# Editing a nanobody against an acylphosphatase

The target is an acylphosphatase from Lentisphaerota: MSDIARCVRVHGRVTGVGFRYATLRQAGPYGTLKGYVRNVDSFTVECLLQGETGEVQAMVAWLRQGPPSARVTDFQVAEMPLDPELPTFQMTF

The starting nanobody, numbered sequentially along its chain: QVQLVESGGGLVQAGGSLRLSCTASGRTDGITLMAWFRQAPGKEREFLATVVWRNGRAYYMDSVKGRFTISRDKGKNTVYLQMDSLKPEDTAVYYCTALRRTPDYTYYWGQGTQVTVSS

Structure prediction before any mutation:
């Protein structure tokens, strides 16, 4: 069982549509996730995910579409090192 | 912009040791961690170890724990990887990375340094 970390940036109509809250709800069933979701600017959401490989991969897959109220026009994923000081997955501002 | 330059790679016999260095330059204020990855030919890139910049706390993957030591020198903006008890399977290009936290979460990579461990 190995941990991974990914930083996801989602662009489009993704702020003001409940994206961050939906991401928190989607992450709720996962027991190992660390990191955050936040608005970067008016059209960009950033999500840092660290945890068990399957859990992180499932979240990355969900983020490609987001909630039904969102319209994702661009999607970027980057490898990240594991950070031992990341808190449990939470919304930040 | 942060630039990372690795050094210290080379050819070593199995059981031997190498120390890699990686020096950060440019906008280095705000670096929160530095880390090492490696990639062997035909394999996925592998995370190895992280050091937290402010306090030196280290984290290691099981594959290298006990053999590799990550450390940093804040005054020189340099991270090190001391590699002991090297094995042929440690042969790879080793990459230094740095996280700089600003309004944009930015991650930087070096060009890599080759480590070859002969049996």
């Amino acid at each position: 069982m190995s941990d991974i970390a990914r930083c996801v940036r989602v662009h489009g109509r993704v702020t003001g549509v409940g994206f961050r809250y939906a991401t928190l709800r989607q992450a709720g069933p996962y027991g190992t996730l660390k990191g955050y979701v936040r608005n970067v600017d008016s059209f960009t959401v950033e999500c840092l995910l660290q945890g068990e490989t399957g859990e992180v991969q499932a979240m990355v897959a969900w983020l490609r579409q987001g909630p039904p109220s969102a319209r994702v026009t661009d999607f970027q994923v980057a490898e990240m090192p594991l950070d031992p000081e990341l808190p449990t997955f939470q919304m930040t501002f | 912009q942060v630039q990372l330059v690795e050094s210290g790679g080379g050819l070593v016999q199995a059981g031997g040791s190498l120390r890699l260095s990686c020096t950060a330059s440019g906008r280095t204020d705000g670096i929160t961690l530095m880390a090492w990855f490696r990639q062997a030919p035909g394999k996925e890139r592998e995370f190895l170890a992280t050091v937290v910049w402010r306090n030196g706390r280290a984290y290691y993957m099981d594959s290298v724990k006990g053999r590799f030591t990550i450390s940093r020198d804040k005054g020189k903006n340099t991270v090190y990887l001391q590699m002991d008890s090297l094995k042929p399977e440690d042969t790879a290009v080793y990459y230094c990375t740095a996280l700089r936290r600003t309004p944009d979460y930015t991650y930087y990579w070096g060009q890599g340094t080759q480590v070859t461990v002969s049996s």

All structures and binding effects described here are computed predictions, and none comes from a measurement.

1. The first variant is Y105K, and the predicted verdict is an impaired binder. Tyr105, in the binder's CDR3, rests against Tyr36 and Glu46 on the target's strands. With lysine there, the complex cannot be placed reliably. The chance of pairing with Glu46 apparently does not make up for the ring's lost surface, so the starting design remains the parent.

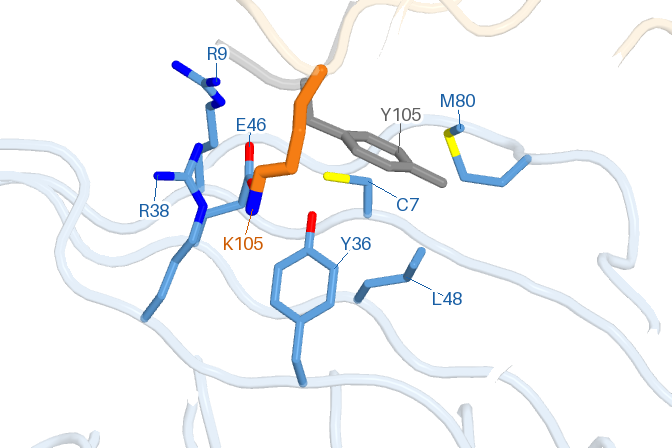
Y105K laid onto the parent's pose near target Tyr36 and Glu46, with the old side chain gray, the new one orange and target residues blue. Dashes in these pictures mark polar contacts in a single prediction; the text goes by what most predictions agree on, which may be fewer bonds.

2. Next is R57K+T102S+Y105R, and predicted affinity worsens sharply. In the parent, Arg57 of CDR2 lies against target Pro84 and forms a salt bridge with Glu85, while Thr102 of CDR3 makes no lasting contact. The variant has no dependable pose. Disturbing both Arg57 and Tyr105 may explain this, but their effects cannot be separated.

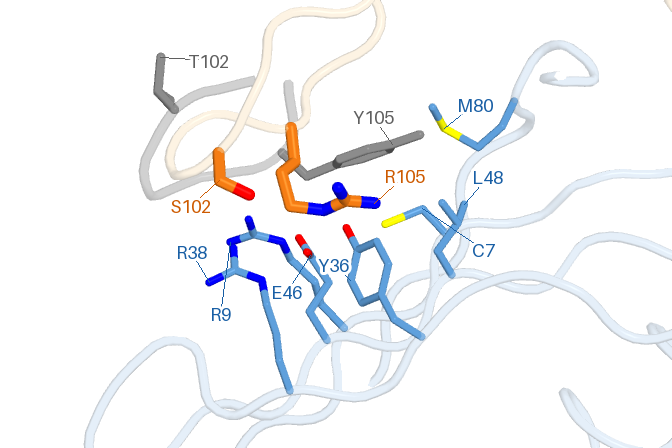
Y105R and T102S laid onto the parent's pose near target Tyr36, Arg38 and Glu46.

3. The Y107D variant is predicted to bind the target much worse. Tyr107 of CDR3 covers Met80 and Pro81, a nonpolar stretch of a target loop, and without it the pose becomes uncertain. Aspartate is short and costly to strip of water, which likely makes it a poor partner for these residues.

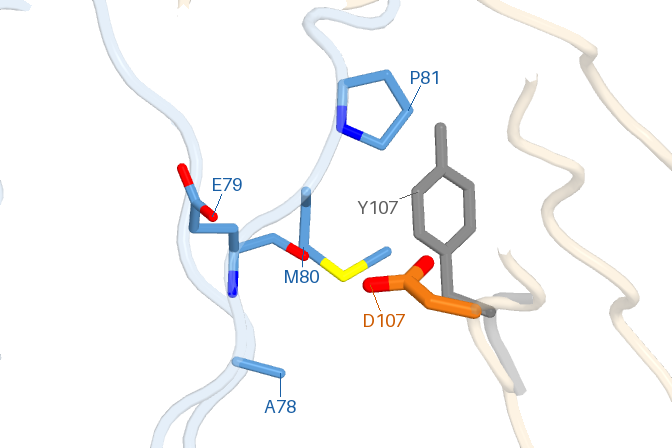
Y107D laid onto the parent's pose beside target Met80 and Pro81.

4. If R101K+D104Y is made, binding is expected to be better. Both positions are in CDR3. Asp104 only grazes target Arg9 and Arg38, whereas Tyr104 settles against Arg38 and Val40. Lys101 gives up the salt bridge that Arg101 made with target Asp83, and binder Tyr107 slips off Pro81. The new ring's broad surface plausibly outweighs these losses, though neither edit is tested alone. This variant becomes the parent.

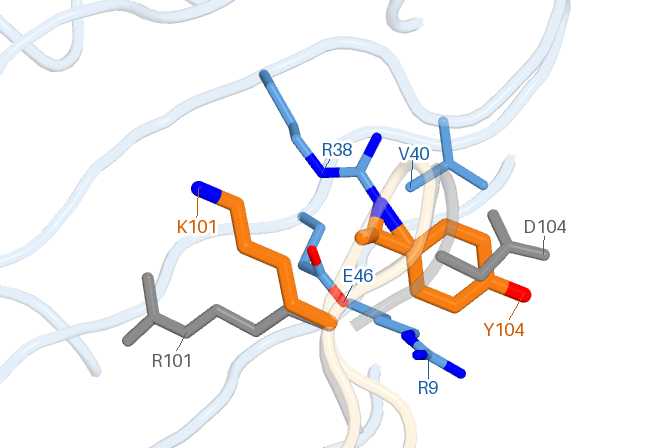
D104Y and R101K near target Arg9, Arg38 and Val40, with the old binder laid onto the new pose.

5. According to the structural model, Y104R+Y105R leaves binding about the same. Arg104 replaces the ring's contacts with a positive charge close to target Arg38. Arg105 loses target Tyr36, keeps Leu48 and, along with binder Lys101, forms a salt bridge to Asp83. Binder Phe47 gains a hold on target Glu79, while Arg45 loses its bridge there and Val52 and Asn55 let go of Glu85. Gains and losses seem to cancel, and the parent stays.

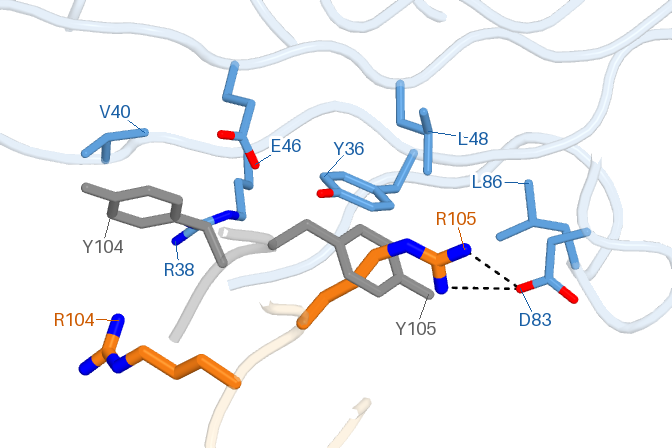
Y104R and Y105R among target Arg38, Leu48 and Asp83.

6. Y105K returns on the current parent, and the predicted verdict is a severely impaired binder. Here Tyr105 sits against target Tyr36 and Leu48, and lysine again leaves the pose unresolved. Arginine was tolerated in trial 5, albeit with a second edit, so positive charge alone is an unlikely explanation.

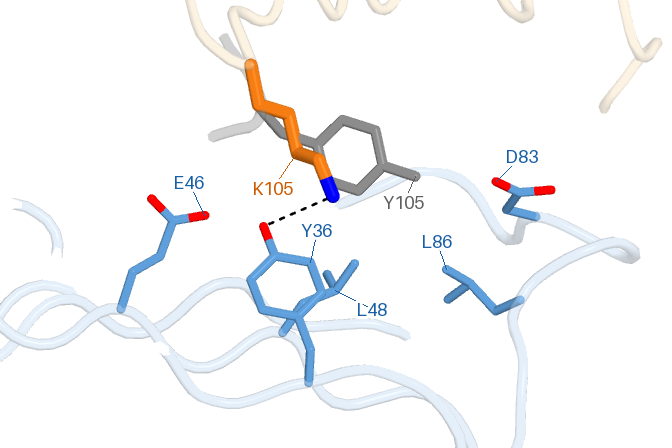
Y105K near target Tyr36, Glu46 and Leu48.

7. With L99F, predicted affinity is maintained. Leu99 of CDR3 touches target Met80, and phenylalanine does the same without reaching a new partner. The site seems to accept either hydrophobic shape. The parent keeps leucine.

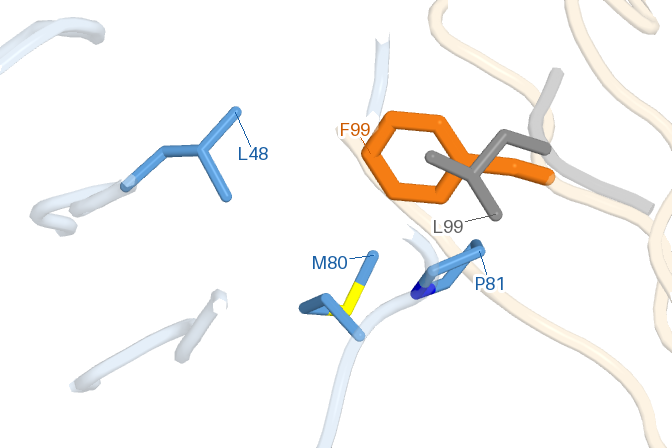
L99F beside target Met80 and Pro81.

8. The L33G+V52L+R57V variant is predicted to bind far worse. In the parent, Leu33 of CDR1 meets target Pro81 and Asp83, Val52 of CDR2 meets Pro84 and Glu85, and Arg57 lies along Pro84. No convincing pose survives. Glycine removes a side chain, leucine adds bulk and valine shortens the reach, so any of the three could loosen the grip on this loop.

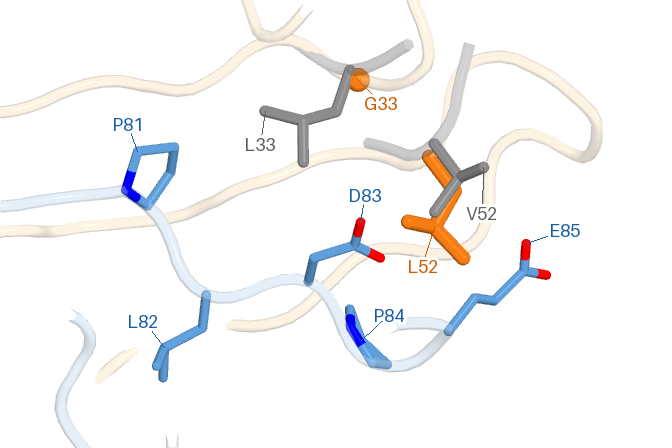
V52L and L33G along the target loop from Pro81 to Glu85.

9. If Y59G+L99K is made, binding is expected to be much poorer. Tyr59 of CDR2 leans on target Leu82 and Leu99 on Met80, but the variant cannot be placed with confidence. One edit deletes a ring and the other brings a charge to a nonpolar contact, and either could be responsible.

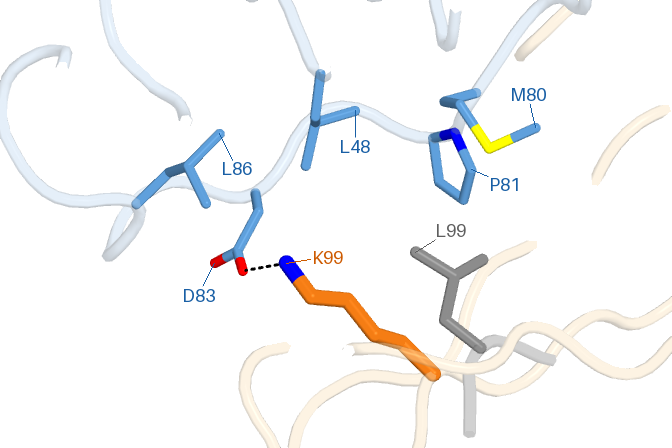
L99K near target Leu48, Met80 and Pro81.

10. According to the structural model, A35V decreases binding. Ala35 of CDR1 fits against target Pro81, yet the larger valine hardly reaches it because the pose shifts. Binder Leu33 loses Pro81 and Asp83, and Phe37 loses Pro81. New contacts from binder Phe37 and Arg45 to target Ala78, and from Lys101 to Asp83, do not compensate. The space around the proline appears too tight for two extra methyl groups.

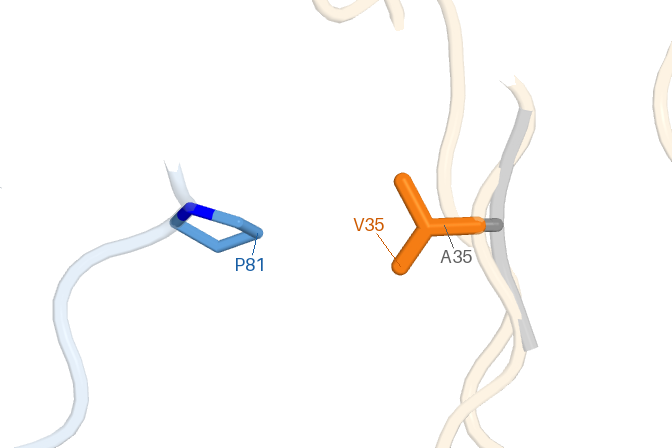
A35V beside target Pro81, with the old binder laid onto the new pose.

11. For Y59H+L99M+Y105I, the predicted verdict is an improved binder. His59 keeps target Leu82 and adds Pro84, while Met99 stays on Met80. Ile105 retains Tyr36 and Leu48, adds Glu46 and makes a backbone hydrogen bond to target Arg9. Binder Arg57 also picks up Glu85. A compact side chain at 105 may let CDR3 draw closer to the strands, although the credit belongs to the set. All three edits pass into the new parent.

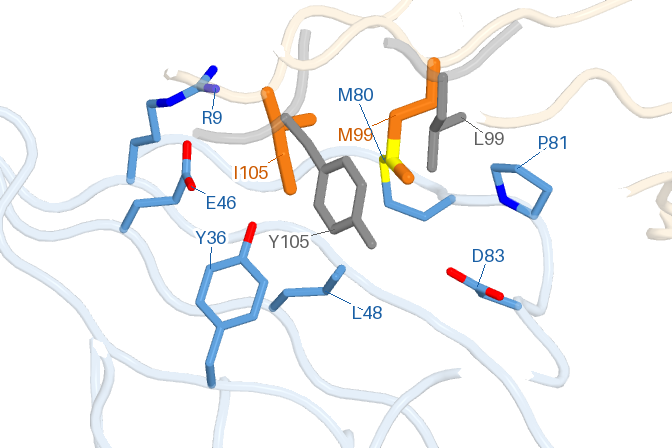
Y105I and L99M near target Arg9, Tyr36, Leu48 and Met80.

12. Next comes Y107L, and predicted affinity improves greatly. Tyr107 contacts target Ala78 and Met80, whereas leucine sits on Met80 and Pro81. The rest of CDR3 gains too: Lys101 makes a backbone hydrogen bond to target Arg38, Tyr104 reaches Arg9, and Ile105 reaches Cys7. The smaller, branched side chain seems to seat the whole loop more snugly. This variant is now the parent.

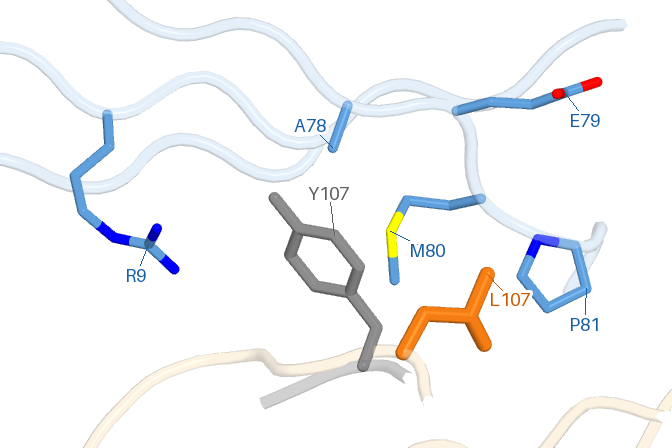
Y107L beside target Ala78, Met80 and Pro81.

13. The V52N variant is predicted to bind worse. Asparagine trades valine's packing against target Pro84 and Glu85 for a hydrogen bond to Glu85. Meanwhile, binder Thr50 loses its hydrogen bond to the backbone of Leu82, and Arg57 no longer lies against Pro84 and Glu85. Valine may help hold its CDR2 neighbors in place, a job that one new polar contact does not replace.

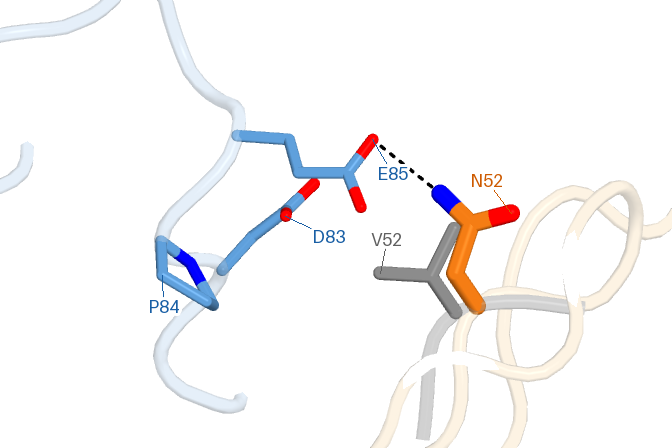
V52N near target Asp83, Pro84 and Glu85.

14. If L33I+V52Y+I105M is made, binding is expected to be poorer. Ile33 keeps target Asp83 but loses Pro81. Tyr52 leaves Pro84, still touches Glu85 and hydrogen-bonds to Asp83. Met105 preserves most of isoleucine's contacts, apart from packing against Glu46. Binder Thr50 and Asn55 lose their hydrogen bonds to the target loop, and Arg57 loses Pro84. The resemblance to trial 13 suggests position 52, without isolating it.

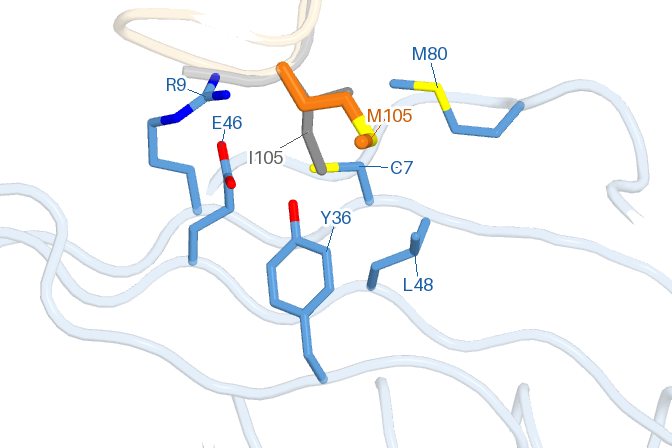
I105M among target Cys7, Tyr36, Glu46 and Leu48.

15. According to the structural model, L107M greatly decreases binding. Leucine's fit against target Met80 and Pro81 gives way to an uncertain pose. Methionine is also hydrophobic and similar in size, so the contacts do not explain so large a drop. Its unbranched, flexible shape may be the problem.

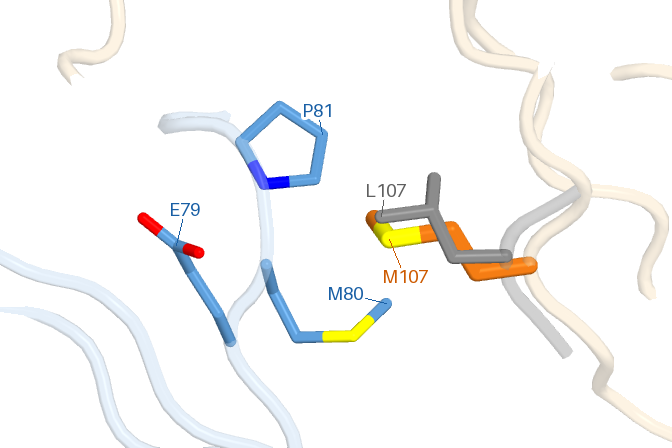
L107M laid onto the parent's pose beside target Met80 and Pro81.

16. For I105T, the predicted verdict is an equivalent binder. Threonine keeps target Cys7 and Met80 and the backbone hydrogen bonds to Arg9 and Glu46. It loses Leu48 and exchanges packing against Tyr36 and Glu46 for hydrogen bonds to both. Binder Lys101 gains Tyr36, while Pro103 loses a backbone hydrogen bond to Arg38. Threonine shares isoleucine's branching, and its hydroxyl seems to repay the lost nonpolar contact. The parent keeps isoleucine.

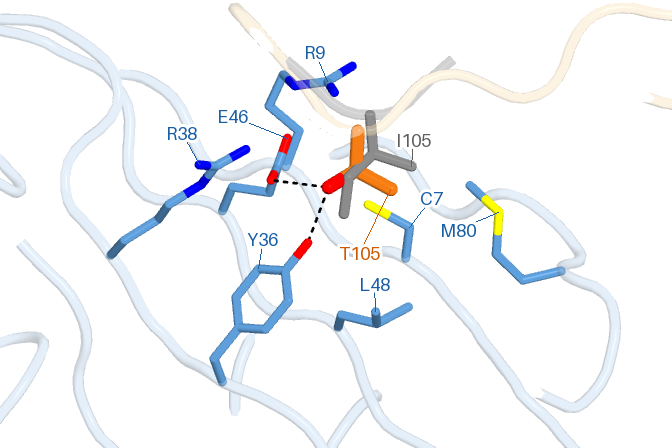
I105T among target Arg9, Tyr36, Glu46 and Leu48.

The best design overall comes from trial 12. It carries Y59H+L99M+R101K+D104Y+Y105I+Y107L and is predicted to bind far better than the starting nanobody: QVQLVESGGGLVQAGGSLRLSCTASGRTDGITLMAWFRQAPGKEREFLATVVWRNGRAHYMDSVKGRFTISRDKGKNTVYLQMDSLKPEDTAVYYCTAMRKTPYITLYWGQGTQVTVSS

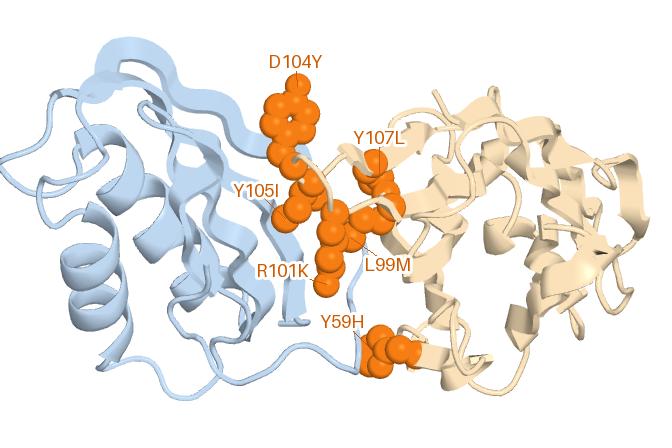
The final complex, with the target pale blue, the binder pale orange and side chains that differ from the start as orange spheres.

The predictions favor a close nonpolar fit around the target's Met80, Pro81 and Leu82. On the binder, that means leucine at 107, a small alanine at 35 and a hydrophobic side chain at 99, supported by Leu33 and framework residues Phe37 and Phe47. Farther along the target loop, they favor valine at 52 and a ring at 59 beside Pro84, with Thr50 bonded to the backbone of Leu82. The loop's acidic surroundings are met by polar binder residues: Arg45 for Glu79, Lys101 for Asp83, and Arg54, Asn55 and Arg57 for Glu85.

On the target's strands, the predictions favor binder Tyr104 against Arg9 and Val40, and a compact, branched isoleucine or threonine at 105, where backbone hydrogen bonds reach Arg9 and Glu46. They disfavor lysine at 105, aspartate or methionine at 107, valine at 35 and asparagine at 52. Glycine at 33 or 59 and lysine at 99 also look risky, though each appears only alongside other edits.